Side-chain edits in a minibinder against BGX16_2183

The target is the bacterial nucleoid-associated protein BGX16_2183. Its modelled binding site was mostly helical and rich in methionine, leucine and glutamine, formed mainly by an N-terminal stretch of helix, a helical stretch near the C-terminus and the loop that follows.

Target sequence: MNMQKMLKDLQKMQSKMVKAQNDLQAQSFEAEAGGGMVKVVLNGQGIMTSIKIHPDAVDKDDVEALEDLIMAAVNSATKKKDDTSKASMEELTAGMRIPGLM

Starting minibinder, 87 residues: SVEERFERRRAGLKDQSPDLRKMLVKLLDMAEAAVFAVLGGGKLKGKKKEKGEKLAEEIIASVDGTLADLIEQNMTPAQRARAARNQ

The two are predicted to dock like this:
């Protein structure tokens, strides 16, 4: 029961959590659909920072096809972000269990 | 009580993803232990008690800020849409 160690460990854990989240925020998550017809980039918060649509993907008589490609690209990029976020949190939690963890 | 304050915070995490909740609960557990330590198990008196109580509140405020930041950074689109409707 060392108060100074407990306060230091708490501050260190807060810092590690904030850093891990900031590192995630700095990453980009890119995905494509339609063989490259639609390409999207998301940041770590899931905010789209870029969308590129090849002109050949645009058919005014079939807008639904373009909508499907956009959704597929966004959903794929979102999954990449979520998988990376989960791995980051699992790594942080695993460190808390080794050694001296309760 | 201190225990009740931290239990309310843990209960407030029920809508967060399991991985985020596990991480934030661990942070709250560490904070609760630190708060009990600075309060001296209830044995402090006078100015030492006042300093301990002030430090305890600073710990809780700091942890609350970290919780809020991490929750904000991990909001789902549905959660963001609900928050926007409350403006």
């Amino acid at each position: 029961m060392n108060m100074q160690k407990m306060l230091k460990d708490l501050q260190k854990m807060q810092s590690k959590m904030v850093k891990a989240q900031n590192d995630l925020q700095a990453q980009s998550f890119e995905a494509e659909a339609g063989g490259g017809m639609v390409k999207v980039v998301l940041n770590g918060q899931g905010i789209m920072t870029s969308i590129k649509i090849h002109p050949d993907a645009v058919d005014k008589d079939d807008v639904e096809a373009l909508e499907d490609l956009i959704m597929a690209a966004v959903n794929s990029a979102t999954k990449k972000k979520d998988d990376t976020s989960k791995a980051s949190m699992e790594e942080l939690t695993a460190g808390m269990r080794i050694p001296g963890l309760m | 009580s201190v225990e009740e304050r931290f239990e309310r915070r843990r209960a407030g995490l029920k809508d967060q993803s399991p991985d985020l909740r596990k991480m934030l609960v661990k942070l709250l557990d560490m904070a609760e232990a630190a708060v009990f330590a600075v309060l001296g198990g209830g044995k402090l008196k006078g100015k030492k008690k006042e300093k301990g109580e002030k430090l305890a509140e600073e710990i809780i405020a700091s942890v609350d800020g970290t919780l809020a930041d991490l929750i904000e950074q991990n909001m789902t689109p549905a959660q963001r849409a609900r928050a926007a409707r409350n403006q």

All structures and effects on binding described here were predicted by computation, and none was measured in a laboratory. The binder met the target with its second and third helices. A script chose the edits, and each variant was built on and compared with the working design, meaning the best one up to that point.

The first variant, L27F in helix 2, was superior to the start by the score. The leucine had rested against target Q14 and M17. Phenylalanine kept both and also reached L10 and M96, so the larger ring probably helped by bridging hydrophobic groups from the two ends of the target chain. Elsewhere, binder V63 lost target L10, and binder Q73 met target Q25. L27F was carried forward.

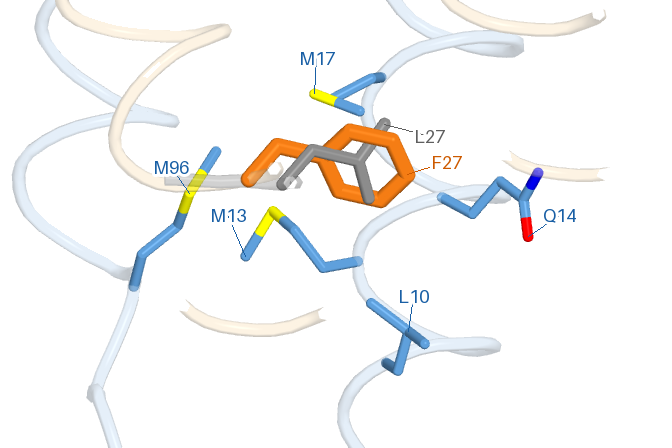
Binder edit L27F among target L10, M13, Q14, M17 and M96, with the old side chain in gray, the new one in orange and target residues in blue. In every panel, a dashed line is a polar contact in that particular model; some don't hold up in repeat predictions, and the text doesn't count them.

K22T with A37K, both in helix 2, was far inferior by the score and was dropped. Binder K22 had only grazed target T93, and threonine made no lasting contact. At binder position 37, alanine had touched target M3, whereas lysine lay against M6. Binder A34 also gained M6, but F27 lost target M96 and M30 lost target D9. A long, charged side chain may sit poorly among these methionines, although the two edits were not separated.

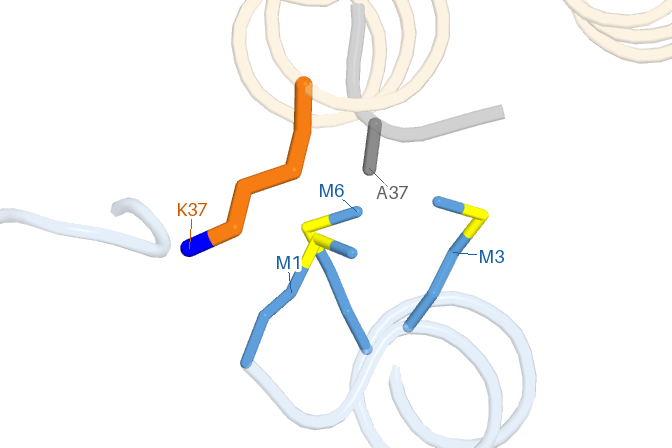
Binder edit A37K beside target M1, M3 and M6.

Pairing D19A in helix 2 with D69W in helix 3 gave a variant superior by the score. Alanine kept the aspartate's contacts with target K86 and M89 while removing a negative charge near target E90. Binder D69 had no stable partner on the target, whereas tryptophan covered V18, Q21 and N22. Binder Q73 also traded its contact with target Q25 for a hydrogen bond to Q45. Less repulsion, more buried surface or both could explain the gain, and both edits joined the working design.

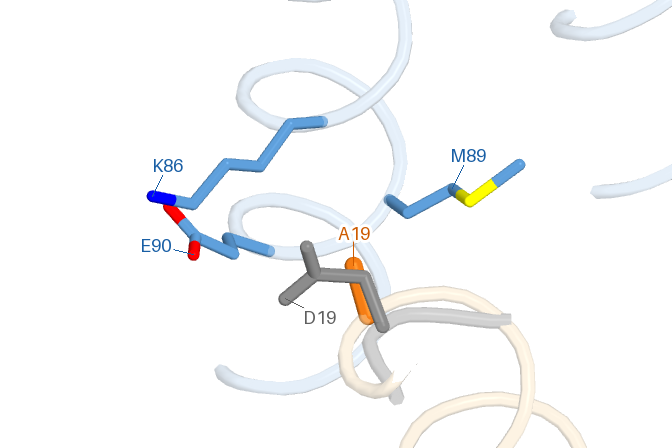
Binder edit D19A near target K86, M89 and E90.

K22L in helix 2 with N74E in helix 3 was inferior by the score, so neither was kept. Leucine sat more firmly on target T93 than lysine had, and binder A33 picked up target P99. However, binder N74 had hydrogen-bonded to target Q21, and glutamate merely brushed M89. Exchanging a satisfied neutral amide for a charge with no partner on the target plausibly outweighed the added packing.

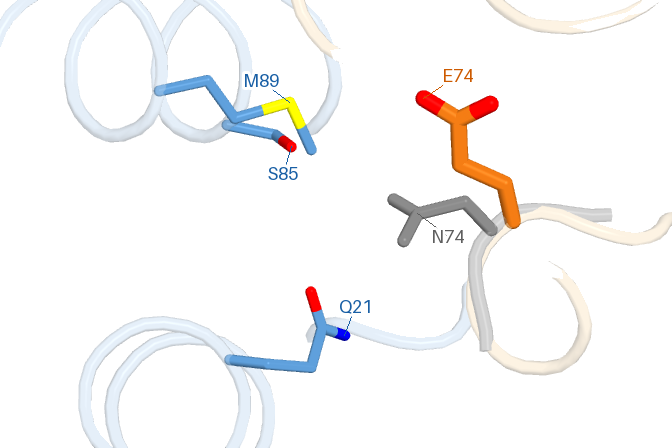
Binder edit N74E with target Q21, S85 and M89.

F27L with A33P, both in helix 2, came out about level by the score, and the working design stayed. Leucine retained the ring's contacts with target L10, Q14 and M17 and added M13, while binder V63 regained L10. Proline, like the alanine before it, only skimmed target M6, and it lightly touched P99 too. Phenylalanine's earlier advantage may therefore depend on its surroundings, or the proline may have offset its loss.

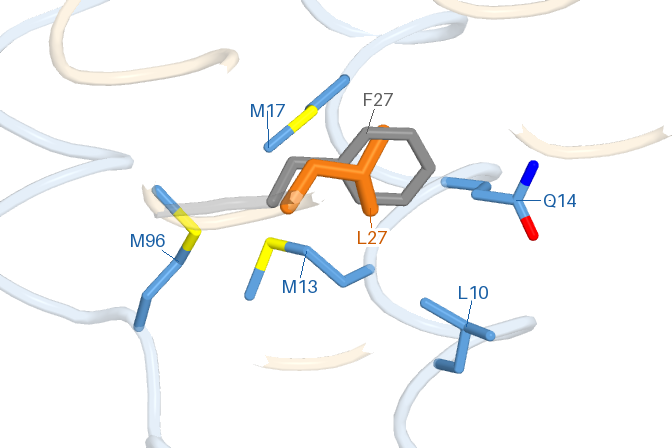
Binder edit F27L among target L10, M13, Q14, M17 and M96.

G12A in helix 1 and G65S in helix 3 together made no real difference by the score. Neither position held a contact with the target before or after. Replacing glycine can stabilize a helix, particularly with alanine, but no benefit showed here and the edits were left out.

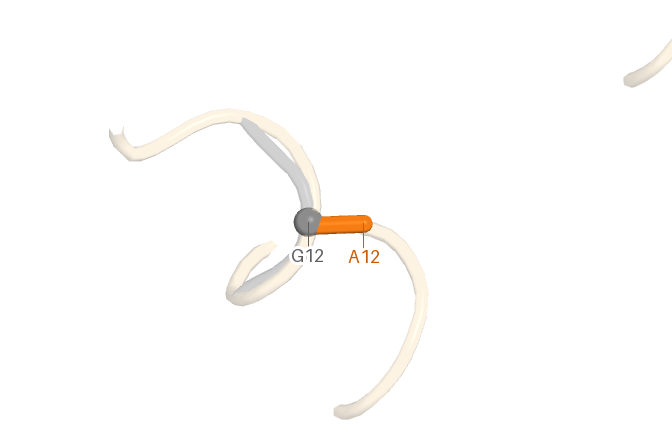
Binder edit G12A, with no target residue close enough to be drawn.

On its own, M23I in helix 2 was inferior by the score. Methionine had lain against target M17, M89 and L92. Isoleucine kept M17 and L92 but exchanged M89 for M13. Binder F27 also gained M13, and binder A19 lost target K86. Since both side chains are hydrophobic, shape was the likely cause: a flexible, unbranched methionine can follow a space that a shorter, branched residue fills differently. Methionine stayed.

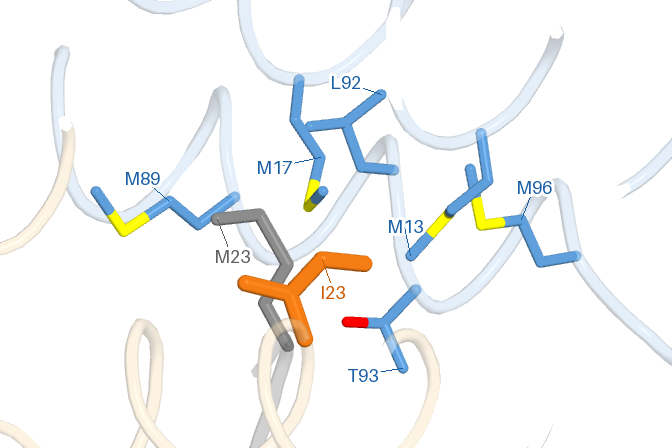
Binder edit M23I surrounded by target M13, M17, M89, L92, T93 and M96.

The variant with M23E and W69Y was far inferior by the score and was set aside. Glutamate touched target L92 and T93 and hydrogen-bonded to the T93 backbone, but gave up M17 and M89, while binder K26 lost target M96. Tyrosine preserved the tryptophan's packing against target V18 and Q21 and formed a hydrogen bond to N22. With that patch still covered, the likelier cost was placing a carboxylate in hydrophobic surroundings, where one hydrogen bond seldom repays the loss of water.

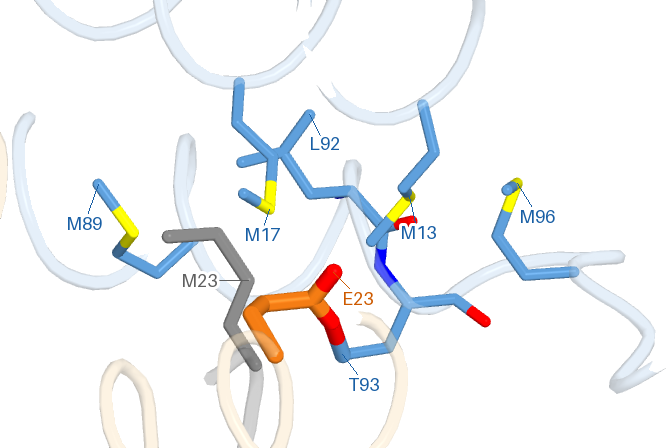
Binder edit M23E surrounded by target M13, M17, M89, L92, T93 and M96.

By the score, F36D in helix 2 with T66Q in helix 3 was on a par with the working design, and it was not adopted. Binder position 36 did not engage the target with either side chain. Glutamine at 66 gave up the threonine's hydrogen bond and packing with target Q14 and leaned on M17 instead, while binder A33 gained target P99. These gains and losses may have roughly cancelled.

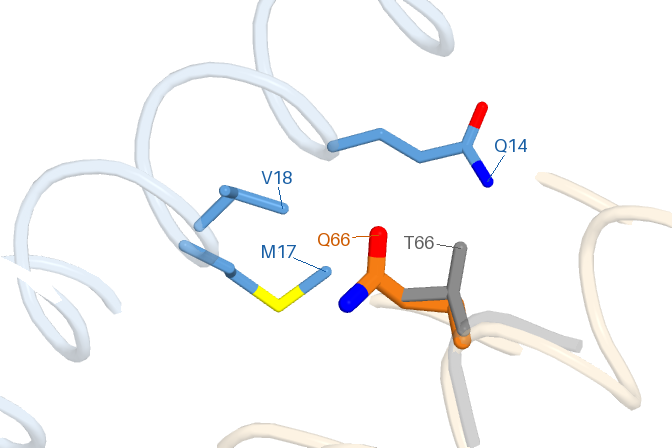
Binder edit T66Q beside target Q14, M17 and V18.

Combining D29R and M30P in helix 2 with L55M in helix 3 left the design essentially unchanged by the score. Arginine kept target I98 and added L101. Proline held target L10 and M13 but lost the methionine's reach to D9 and I98, and binder position 55 remained marginal to target L7. Binder K26 gained a hydrogen bond to the target T93 backbone and F27 gained target M13, while binder A37, V38 and T66 lost packing against target M3, L7 and Q14, respectively. Proline usually strains a helix, and the contacts did not clearly explain why it was tolerated. None of the three was kept.

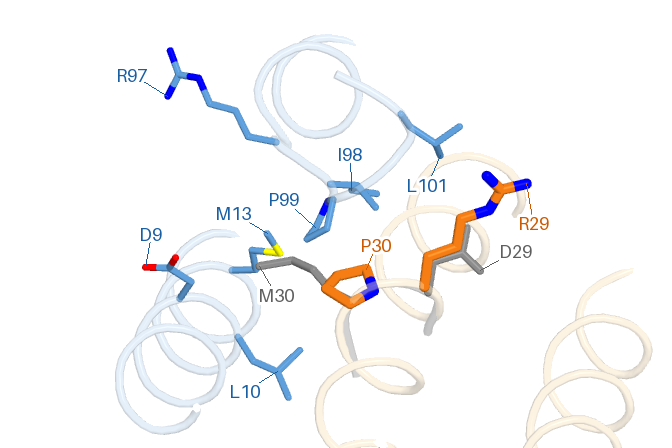
Binder edits M30P and D29R with target D9, L10, M13, I98 and L101.

D29E alone was neither superior nor inferior by the score. Both acids lay against target I98 in the loop, so the extra methylene found no new partner. The working design stayed as it was.

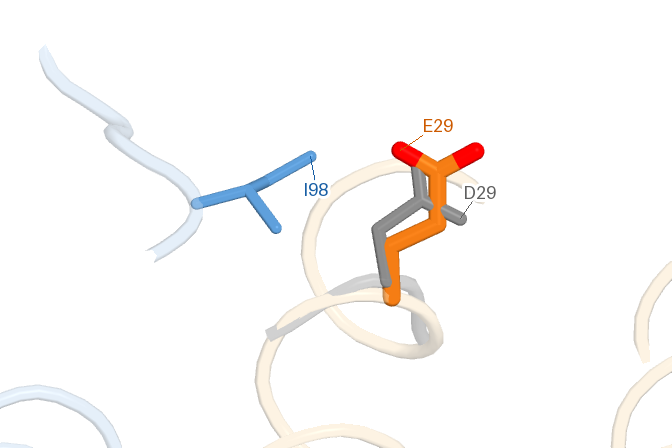
Binder edit D29E next to target I98.

D29A, A34V and W69Y together proved superior by the score. Alanine at 29 still touched target I98, now without a charge. Binder A34 in helix 2 had scarcely reached target M6, L7 and L10, whereas valine packed against all three, apparently filling a hydrophobic gap. Tyrosine again covered target V18 and Q21 and hydrogen-bonded to N22. Binder K26 gained hydrogen bonds to the target backbone at T93 and M96, and binder A33 met target P99, although binder V38 and T66 lost packing against target L7 and Q14. No single edit could be credited, but the result supported the idea that M23E had been the main liability when paired with W69Y. All three edits were carried forward.

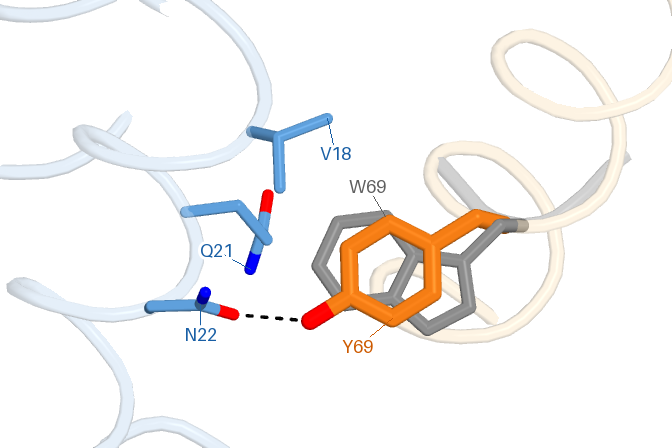
Binder edit W69Y against target V18, Q21 and N22.

A variant with A19D, F27L and A31N, all in helix 2, was inferior by the score and was discarded. Aspartate put a negative charge back near target E90 and lost M89. Leucine kept target Q14 and M17 but not L10 or M96. Asparagine retained the alanine's contact with target L10 and hydrogen-bonded to Q14, yet binder S62 lost its backbone hydrogen bond to that same glutamine. Renewed repulsion and thinner packing were both plausible causes.

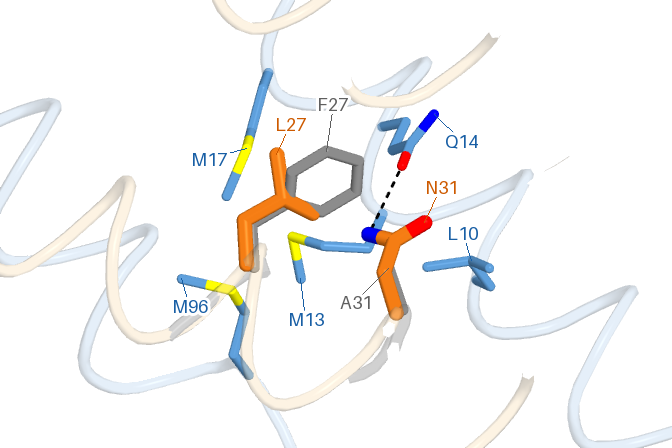
Binder edits F27L and A31N among target L10, M13, Q14, M17 and M96.

M23F and F27I in helix 2, with V63I in helix 3, were inferior by the score, and by a large margin. Phenylalanine at 23 kept the methionine's partners and added target T93, while isoleucine at 27 lost target L10 and Q14. Those two were taken up by binder I63, where valine had only grazed Q14. Meanwhile, binder A19 came away from target K86 and M89, and binder K26 lost its bond to the target M96 backbone. A rigid ring at 23 may have pushed its neighbours off the target, though the smaller residue at 27 could also have mattered.

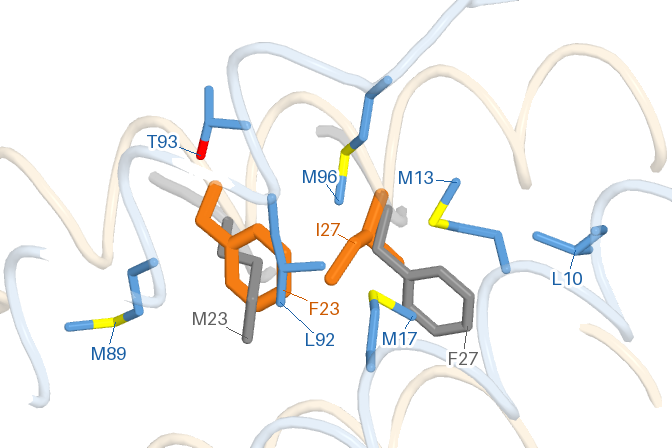
Binder edits M23F and F27I with target L10, M17, M89, L92, T93 and M96.

M23V with Y69D was far inferior by the score. Valine still touched target M17, M89 and L92 and added M96, but aspartate lost all the tyrosine's contacts with target V18, Q21 and N22. Binder K26 lost its hydrogen bond to target M96, F27 its packing on that residue, and Q73 its hydrogen bond to target Q45. Removing the aromatic ring probably hurt, and valine may have shared isoleucine's drawback of being short and branched. The working design was retained.

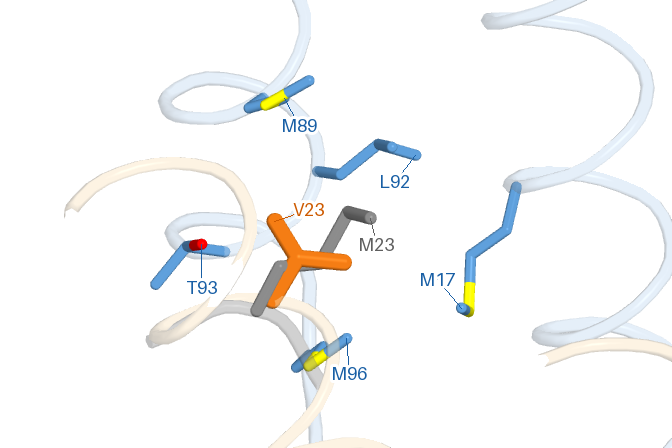
Binder edit M23V among target M17, M89, L92, T93 and M96.

A29L roughly tied with the working design by the score and was not kept. Leucine touched only target I98, as alanine had, which suggested that extra hydrophobic bulk had little to offer there.

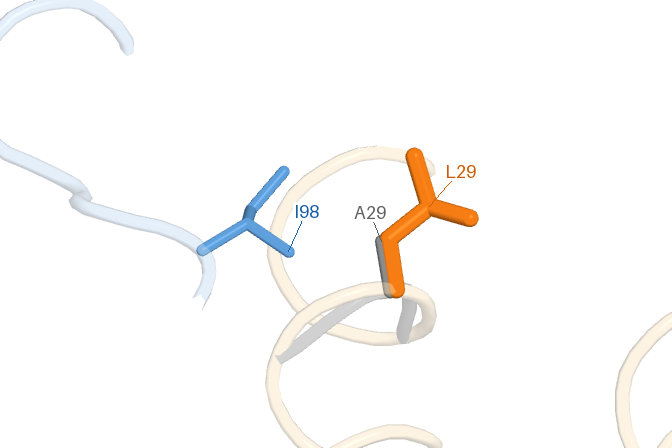
Binder edit A29L next to target I98.

The best design overall carried D19A, L27F, D29A, A34V and D69Y relative to the start. It was far superior to the start by the score, and its interface was predicted with confidence.

Final sequence: SVEERFERRRAGLKDQSPALRKMLVKFLAMAEAVVFAVLGGGKLKGKKKEKGEKLAEEIIASVDGTLAYLIEQNMTPAQRARAARNQ

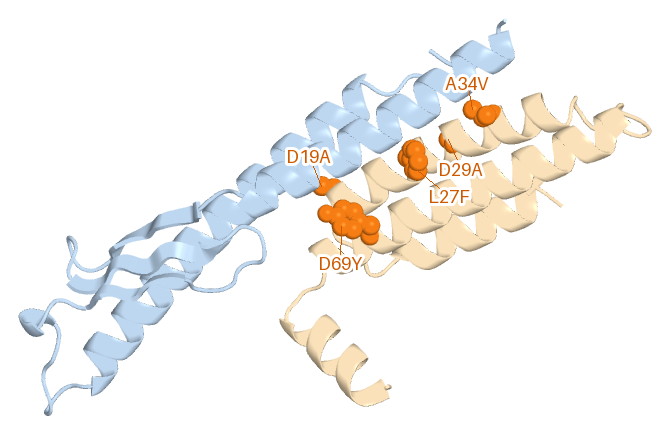
The whole final complex, with the target in pale blue, the binder in pale orange and the side chains that differ from the start as orange spheres.

Taken together, the predictions favored a closely fitted hydrophobic face on binder helix 2. Methionine at 23 suited target M17, M89 and L92, and every variant replacing it was inferior, although only isoleucine was tested alone. Phenylalanine at 27 spanned target L10, Q14, M17 and M96, with leucine matching it in one combination. Valine at 34 against target M6, L7 and L10, and a small neutral residue at 19 near target E90, were each favored as part of a group of edits. Binder position 29 accepted varied side chains.

On binder helix 3, the predictions favored tyrosine or tryptophan at 69 over target V18, Q21 and N22. Around it, neutral polar residues paired with the target's glutamines: binder S62 and T66 with Q14, Q73 with Q45, and N74 with Q21, though T66 appeared replaceable. For predicted binding, the choices to avoid were branched, aromatic or charged residues at binder position 23 and, on the weaker evidence of combined edits, acids at 19, 69 or 74 and lysine at 37.